# Tuning a helical minibinder against a formaldehyde-activating protein

The target is a bacterial glutathione-dependent formaldehyde-activating protein: MQAGDEDHGSCRCGQVTLKVKGRPLMTMACHCKGCQRMTASAFSLGALFSQDCVEIAGLEPVIGGMHGELRHHFCPHCLSWIFTRAELFGPLINIRATMLDSTAEFAPFMETCVSEKLPWVTLPARHSYAQFPPMEDFPKLMGEFAQTSG

The starting minibinder has 68 residues: GEEEELRELLLDAEYYEIEVAMEAQHRGDEDPELLEDAKKKIKEFRELIEFIKNNGLEETKKYIKEHQ

A model of the two together, with the target as the first chain:
Amino acid sequence: MQAGDEDHGSCRCGQVTLKVKGRPLMTMACHCKGCQRMTASAFSLGALFSQDCVEIAGLEPVIGGMHGELRHHFCPHCLSWIFTRAELFGPLINIRATMLDSTAEFAPFMETCVSEKLPWVTLPARHSYAQFPPMEDFPKLMGEFAQTSG
Amino acid sequence: GEEEELRELLLDAEYYEIEVAMEAQHRGDEDPELLEDAKKKIKEFRELIEFIKNNGLEETKKYIKEHQ
Repeated sequence: MQAGDEDHGSCRCGQVTLKVKGRPLMTMACHCKGCQRMTASAFSLGALFSQDCVEIAGLEPVIGGMHGELRHHFCPHCLSWIFTRAELFGPLINIRATMLDSTAEFAPFMETCVSEKLPWVTLPARHSYAQFPPMEDFPKLMGEFAQTSG
Repeated sequence: GEEEELRELLLDAEYYEIEVAMEAQHRGDEDPELLEDAKKKIKEFRELIEFIKNNGLEETKKYIKEHQ
């Protein structure tokens, strides 16, 4: 997806809608057990955006999954997991990439919690981490992602 | 040059804050100590970012040394 482009999306039932602008800052797959349970699948696929680049409309999402300071937002009707954010930690929003119409453009650049990965899953991620990348790796990871064509 | 080096320091600090926030978003539900540490680090990075925006390279290098 090109800088400046718009993409749209929605939950499964369509009653919560999304509009995003530009490329995500990062795409990642998380293999942790929590993500497996919250998606009823092998992993969650996230696309990290600045909140300034995302519009959420329609039904008001509800908090689900876990009820701590991390706020996982779900459609109140169909219970699709749509995004996660922690407002106390900054302006970032982690969109579930499968809620976006152009999901095919959001292949995971990196994968996390590989130590919990189902053994029959293989993803085309360029970087794999048993838990999470160390802080010192992030400038390089973000820069490398920014240079990819998609 | 000096302006380029400041820009690199600013970008690094911004990316470090992002990493800390993302790790907390992924692991904070199950690790309260990690979550509290993340809040402290994010505050420190935000203060550093503001310092970089308002000061020159030598002041910034001194600031970073004093807060290591």

The target site is largely hydrophobic. One patch runs through F132, P134, M135, F138, P139 and M142. Strands contribute M28, L48, T84, L92 and N94, with L88 and F89 nearby, while M66, E69, L70 and H72 form a more mixed surface. The binder lays its first helix across the site, with further contacts from the following loop and second helix.

Every structure and outcome here is computed, and none has been confirmed by experiment. Each design edits the running best and is compared with it.

## 1. E19W and Q25L

Both edits fall in the first helix. Binder E19 lies against target F132, P134, M135 and F138, while binder Q25 only grazes target L70, T84 and N94.

After these edits, the binder shows a predicted gain in affinity, and this design becomes the running best. W19 keeps the same neighbors and adds a hydrogen bond to the backbone of target P133. L25 settles against target T84, F89 and N94, and binder H26 gains a hydrogen bond to target T112. Nonpolar side chains probably suit these surfaces better, though either edit could be responsible.

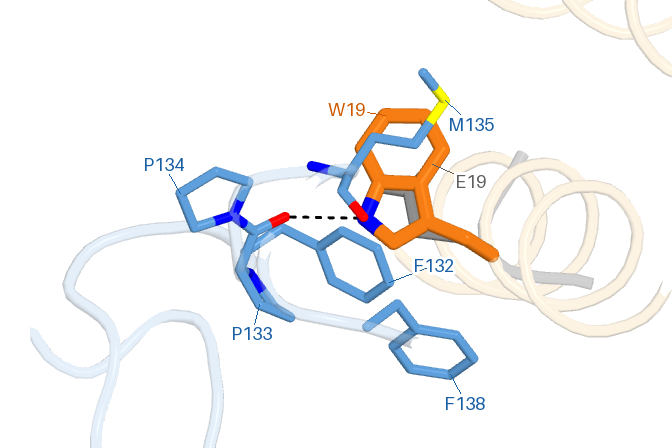
E19W beside target F132, P133, P134, M135 and F138, with the old side chain gray, the new one orange and target residues blue. Only one of the repeated predictions is pictured each time, with dashes for its possible hydrogen bonds; the discussion ignores those that don't recur across predictions.

## 2. E36D and K39E

In the second helix, binder E36 sits near the like-charged target E69, and binder K39 forms a salt bridge with that same glutamate.

Incorporating the pair is predicted to reduce affinity, so it is dropped. D36 remains close to target E69, while E39 loses the salt bridge and rests on target L88. The likely cost is trading an attractive charge for another acid near an acidic target residue.

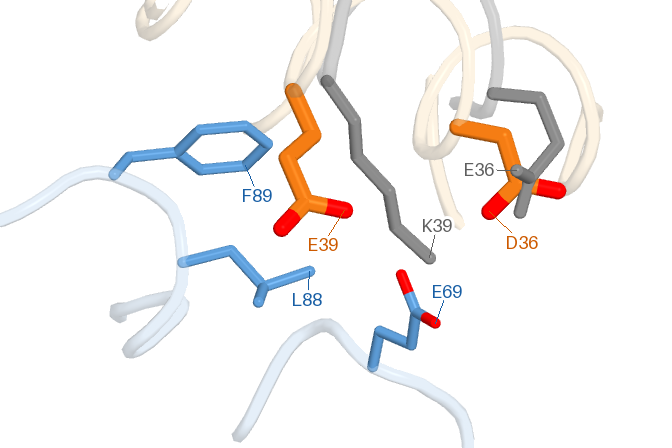
K39E and E36D with target E69, L88 and F89.

## 3. A21L and D29L

Binder A21, in the first helix, touches target F89. Binder D29, in the loop, sits against target M66 and L70 and hydrogen-bonds to target H72.

With these edits, the complex is predicted to form far less readily, and neither is kept. L21 reaches target F89 and L92, but L29 retains only a faint contact with target L70. Leucine's side chain cannot make the hydrogen bond, so the loop may have lost an anchor. Binder L25 also leaves target F89, which could contribute.

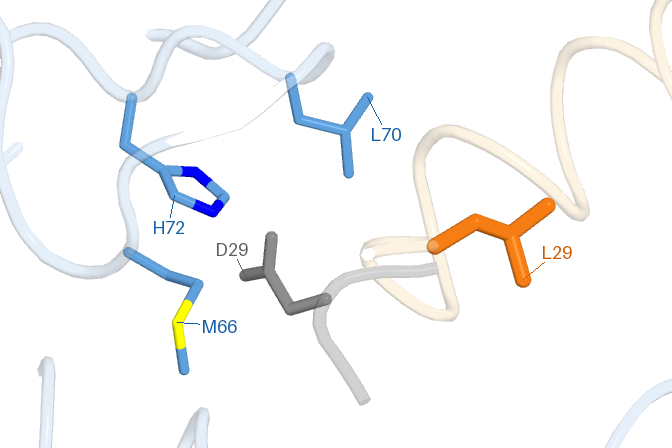
D29L with target M66, L70 and H72.

## 4. I18V and A21W

Binder I18, in the first helix, contacts target L92 and F138. One turn along, binder A21 meets target F89.

After both edits, predicted affinity is roughly level with the running best, which stays in place. W21 spreads over target L48, F89, L92 and N94, but the shorter V18 gives up target L92, and binder L25 loses target F89. The gains and losses may simply cancel.

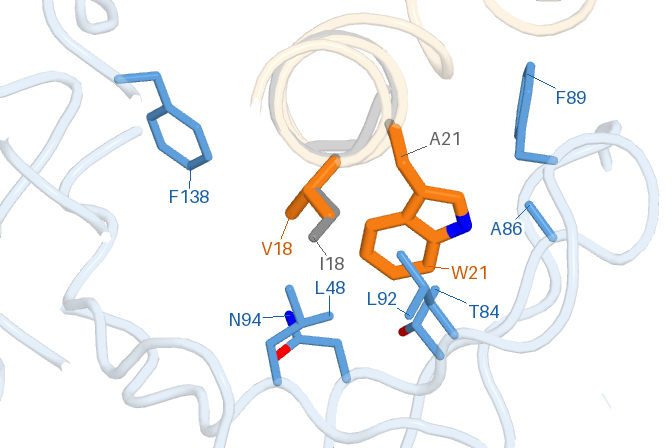
A21W and I18V among target L48, F89, L92, N94 and F138.

## 5. A21E

This edit replaces the binder's small methyl group next to target F89 with a longer, acidic side chain.

Incorporating A21E leaves predicted affinity about the same, and design 1 remains the running best. E21 contacts target L92 instead of F89. Binder M22, L25 and R27 pick up target M110, R85 and F132, respectively. However, L25 loses target F89, and binder I42 and R46 lose their contacts with target L88. The interface seems to rearrange without a net benefit.

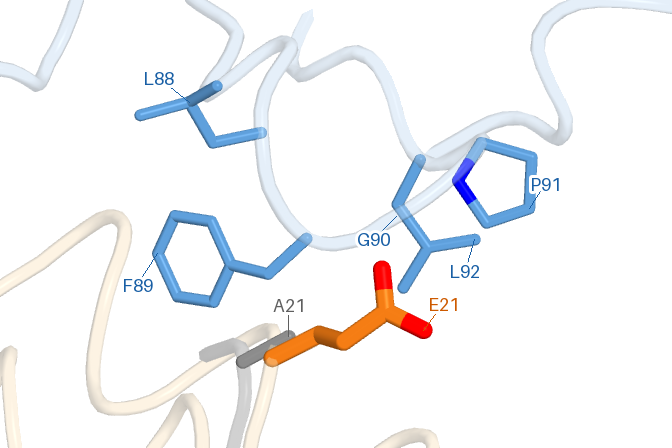
A21E with target L88, F89, G90, P91 and L92.

## 6. Y15F and E23W

Along the first helix, binder Y15 leans on target P139 and M142, and binder E23 on target F132.

With these edits, the complex is expected to form far less readily, and both are discarded. The binder cannot be placed reliably, so there are no new contacts to interpret. The missing hydroxyl could matter, as could the bulk of another tryptophan near target F132.

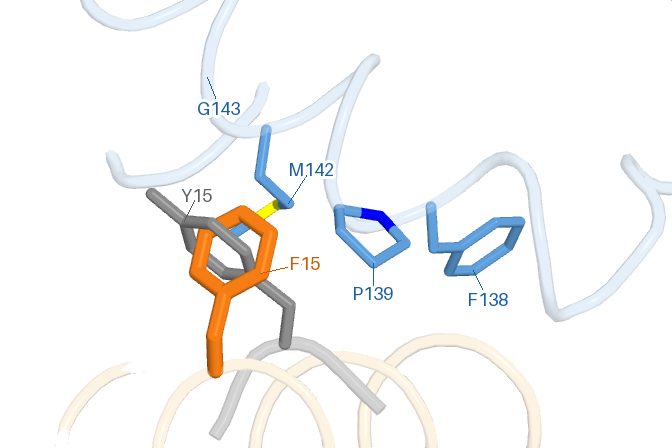
Y15F with target F138, P139, M142 and G143.

## 7. M22T and L25K

Binder M22 reaches from the first helix to target M28, L48, F132 and F138. Nearby, binder L25 covers target T84, F89 and N94.

After these edits, the binder shows a large predicted loss in affinity, and the running best stands. The modelled placement is uncertain, but chemistry suggests a reason. Threonine is shorter and more polar than methionine, and lysine brings a charge to a spot where burying one is probably costly.

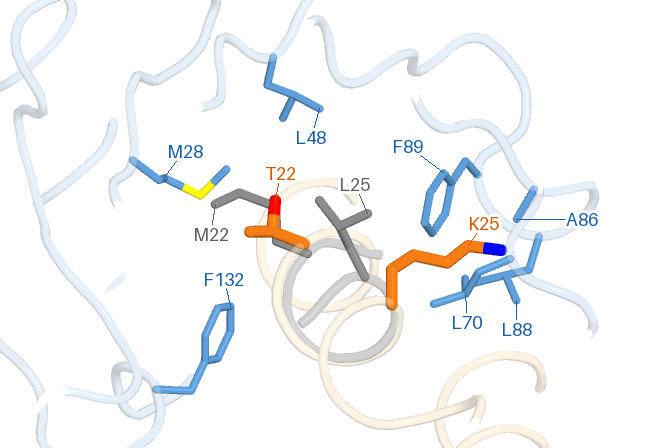
M22T and L25K, overlaid on the earlier design's pose, with target M28, L48, L70, F89 and F132.

## 8. A21R and K39Q

Binder A21 adjoins target F89, and binder K39 supplies the salt bridge to target E69.

Incorporating these edits is predicted to reduce affinity sharply, so they are set aside. No trustworthy bound structure emerges. Neutral glutamine cannot preserve the salt bridge, and arginine may fit poorly at position 21, but the two effects cannot be separated.

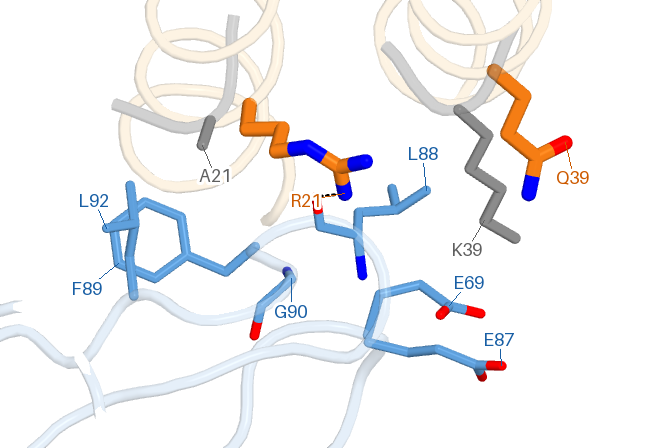
A21R and K39Q with target E69, E87, L88, F89 and L92.

## 9. D12S and R27S

These first-helix residues lie at the margins of the interface. Binder D12 just brushes target P139, as binder R27 does target Q131.

With both serines in place, the complex is predicted to form far less readily, and neither is retained. The binder's position is unresolved, and the faint original contacts do not explain so large a loss. One possibility is that serine, a poor helix former, destabilizes the main binding helix.

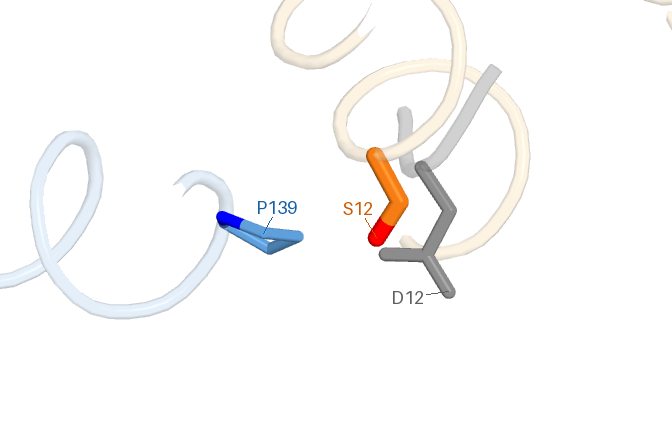
D12S with target P139.

## 10. D29P and I42S

Binder D29 links the loop to target M66, L70 and H72. Binder I42, in the second helix, rests against target L88.

After these edits, the binder shows a loss in computed affinity, leaving the running best unchanged. P29 still meets target M66 and L70 but lacks the hydrogen bond to H72. S42 only skims target L88 and F89. Either the missing bond or the reduced hydrophobic contact could account for the decline.

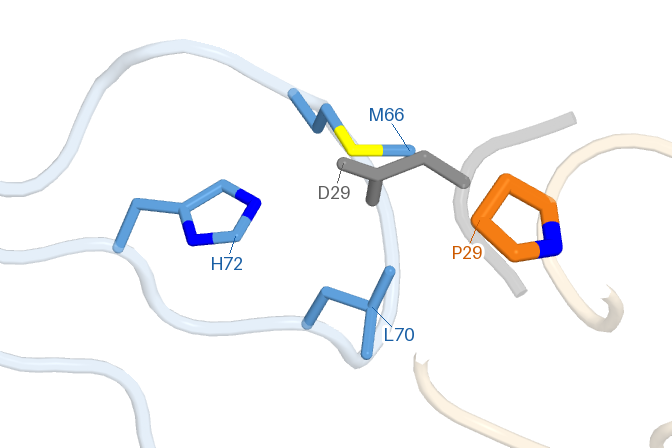
D29P with target M66, L70 and H72.

## 11. E23M and D29Y

Two binder acids are replaced: E23, which lies along target F132, and D29, the hydrogen-bond partner of target H72.

Incorporating the pair greatly reduces predicted affinity, and it is not carried forward. The modelled complex is too uncertain to read for contacts. Tyrosine may be too large to reproduce aspartate's geometry in the loop, although losing E23 could also matter.

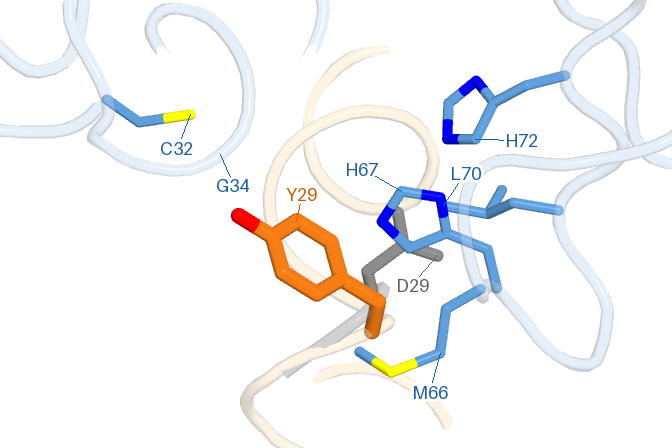
D29Y with target C32, G34, M66, H67, L70 and H72.

## 12. Y16K and A24V

In the first helix, binder Y16 lies over target M135 and P139. Binder A24 hardly reaches target L70, L88 and F89.

With these edits, the complex is predicted to form more readily, making this the running best. K16 keeps the tyrosine's partners, presumably through the nonpolar stretch of its side chain. V24 makes fuller contact with target L70, L88 and F89, and binder L35 meets target E69. Valine may fill a gap left by alanine, though the lysine could equally contribute.

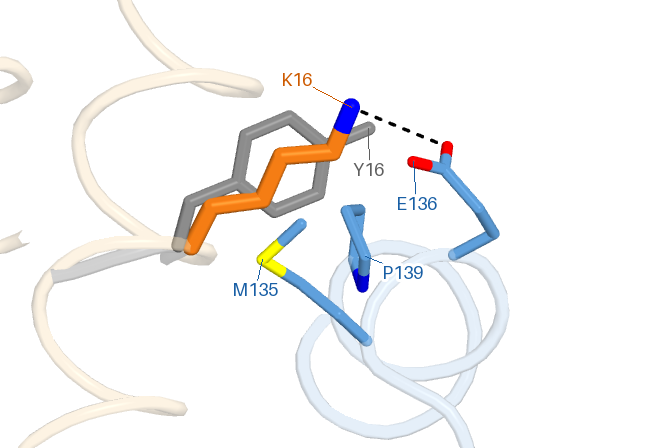
Y16K with target M135, E136 and P139.

## 13. A21E

Binder A21 still touches target F89. The edit from design 5 now enters a binder carrying K16 and V24.

After A21E, the binder shows a predicted gain in affinity and becomes the running best. E21 lies along target F89, G90 and L92. Binder L25 trades target F89 for R85 and L92, binder R27 gains target F132, and binder V24 releases target L70 and L88.

The same edit was roughly neutral before, so its predicted benefit depends on the surrounding sequence. Perhaps V24, one helical turn away, helps the glutamate stay against target F89.

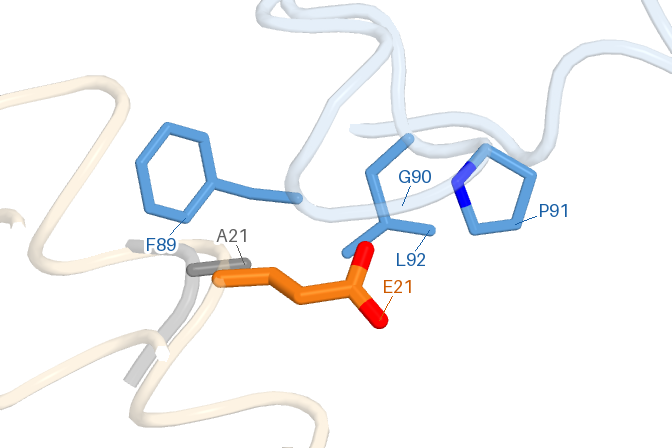
A21E with target F89, G90, P91 and L92.

## 14. K16R and D29F

Binder K16 contacts target M135 and P139. Binder D29 still touches target M66 and L70 and hydrogen-bonds to target H72.

Incorporating these edits is expected to reduce affinity steeply, so both are dropped. R16 keeps the same partners, and F29 still touches target M66 and L70, but the hydrogen bond disappears. That bond is a plausible cause, since every design that replaces D29 fares worse, although each also carries a second edit.

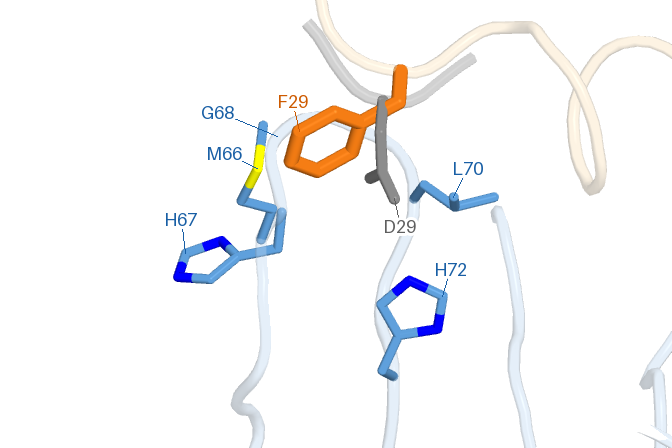
D29F with target M66, H67, G68, L70 and H72.

## 15. E21R and A38S

Binder E21 runs beside target F89, G90 and L92. Binder A38 meets target F89 from the second helix.

With these edits, the modelled complex forms far less readily, and the running best holds. R21 touches target F89 and L92 and hydrogen-bonds to the backbone of target L88, while S38 loses target F89. Binder M22, L25 and R27 also lose target M110, L92 and F132, respectively. Arginine may nudge the first helix out of place, and serine probably suits the aromatic ring less well than alanine.

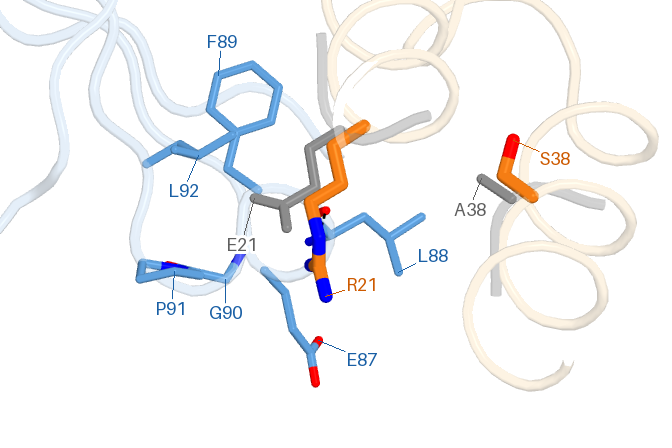
E21R and A38S with target E87 through L92.

## 16. L35I and K41E

In the second helix, binder L35 contacts target E69 and F89, and binder K41 lies against target M135.

After these edits, the binder shows a predicted loss in affinity, and neither is kept. I35 retains the same partners, but E41 scarcely reaches target M135. Binder E21 gains a hydrogen bond to the backbone of target L92, while binder L25, E30 and I42 lose target L92, M66 and F89, respectively. These scattered losses may outweigh the new bond.

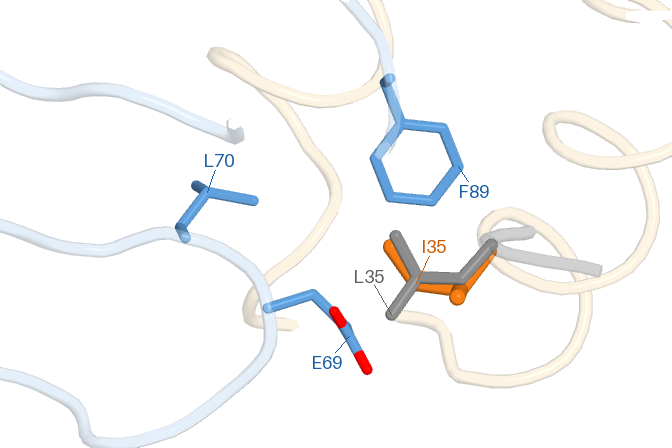
L35I with target E69, L70 and F89.

## What this target wants from a binder

The overall best is design 13, which carries Y16K, E19W, A21E, A24V and Q25L and is predicted to bind far better than the start.

Its sequence is: GEEEELRELLLDAEYKEIWVEMEVLHRGDEDPELLEDAKKKIKEFRELIEFIKNNGLEETKKYIKEHQ

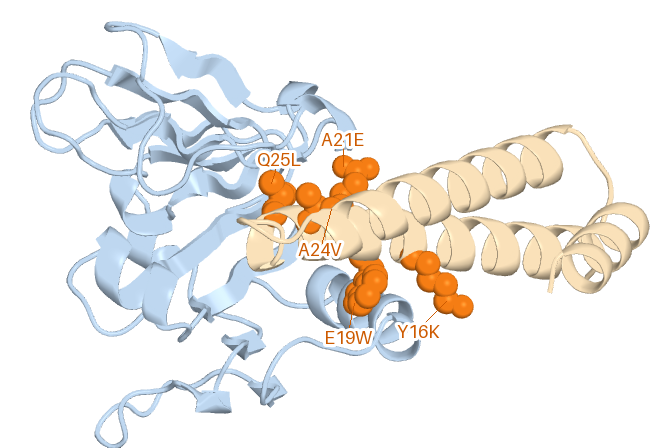
The whole final complex, with the target pale blue, the binder pale orange and the side chains that differ from the start as orange spheres.

The predictions favor a first helix with a substantial hydrophobic face. Binder W19 covers the target patch around F132 and F138 and bonds to the backbone of target P133, flanked by binder Y15 and I18. Binder M22 extends a long nonpolar side chain toward target M28, L48 and M110, while the aliphatic V24 and L25 continue the face. Position 16 accepts lysine, and with K16 and V24 present, position 21 favors glutamate over alanine.

In the binder's loop, the predictions favor aspartate at 29, hydrogen-bonded to target H72. In the second helix, they favor keeping L35, A38, K39 and I42, whose nonpolar portions gather around target F89. K39 no longer shows its earlier salt bridge in the final model.

The predictions disfavor designs with nonpolar or aromatic replacements for binder D29 or E23, arginine at 21, polar residues at 22 and 25, or the loss of lysine at 39 or 41. Designs with serine in the helices also fare poorly, even where the old residue makes little contact. All of these warnings come from paired edits, so the role of each single residue remains an inference.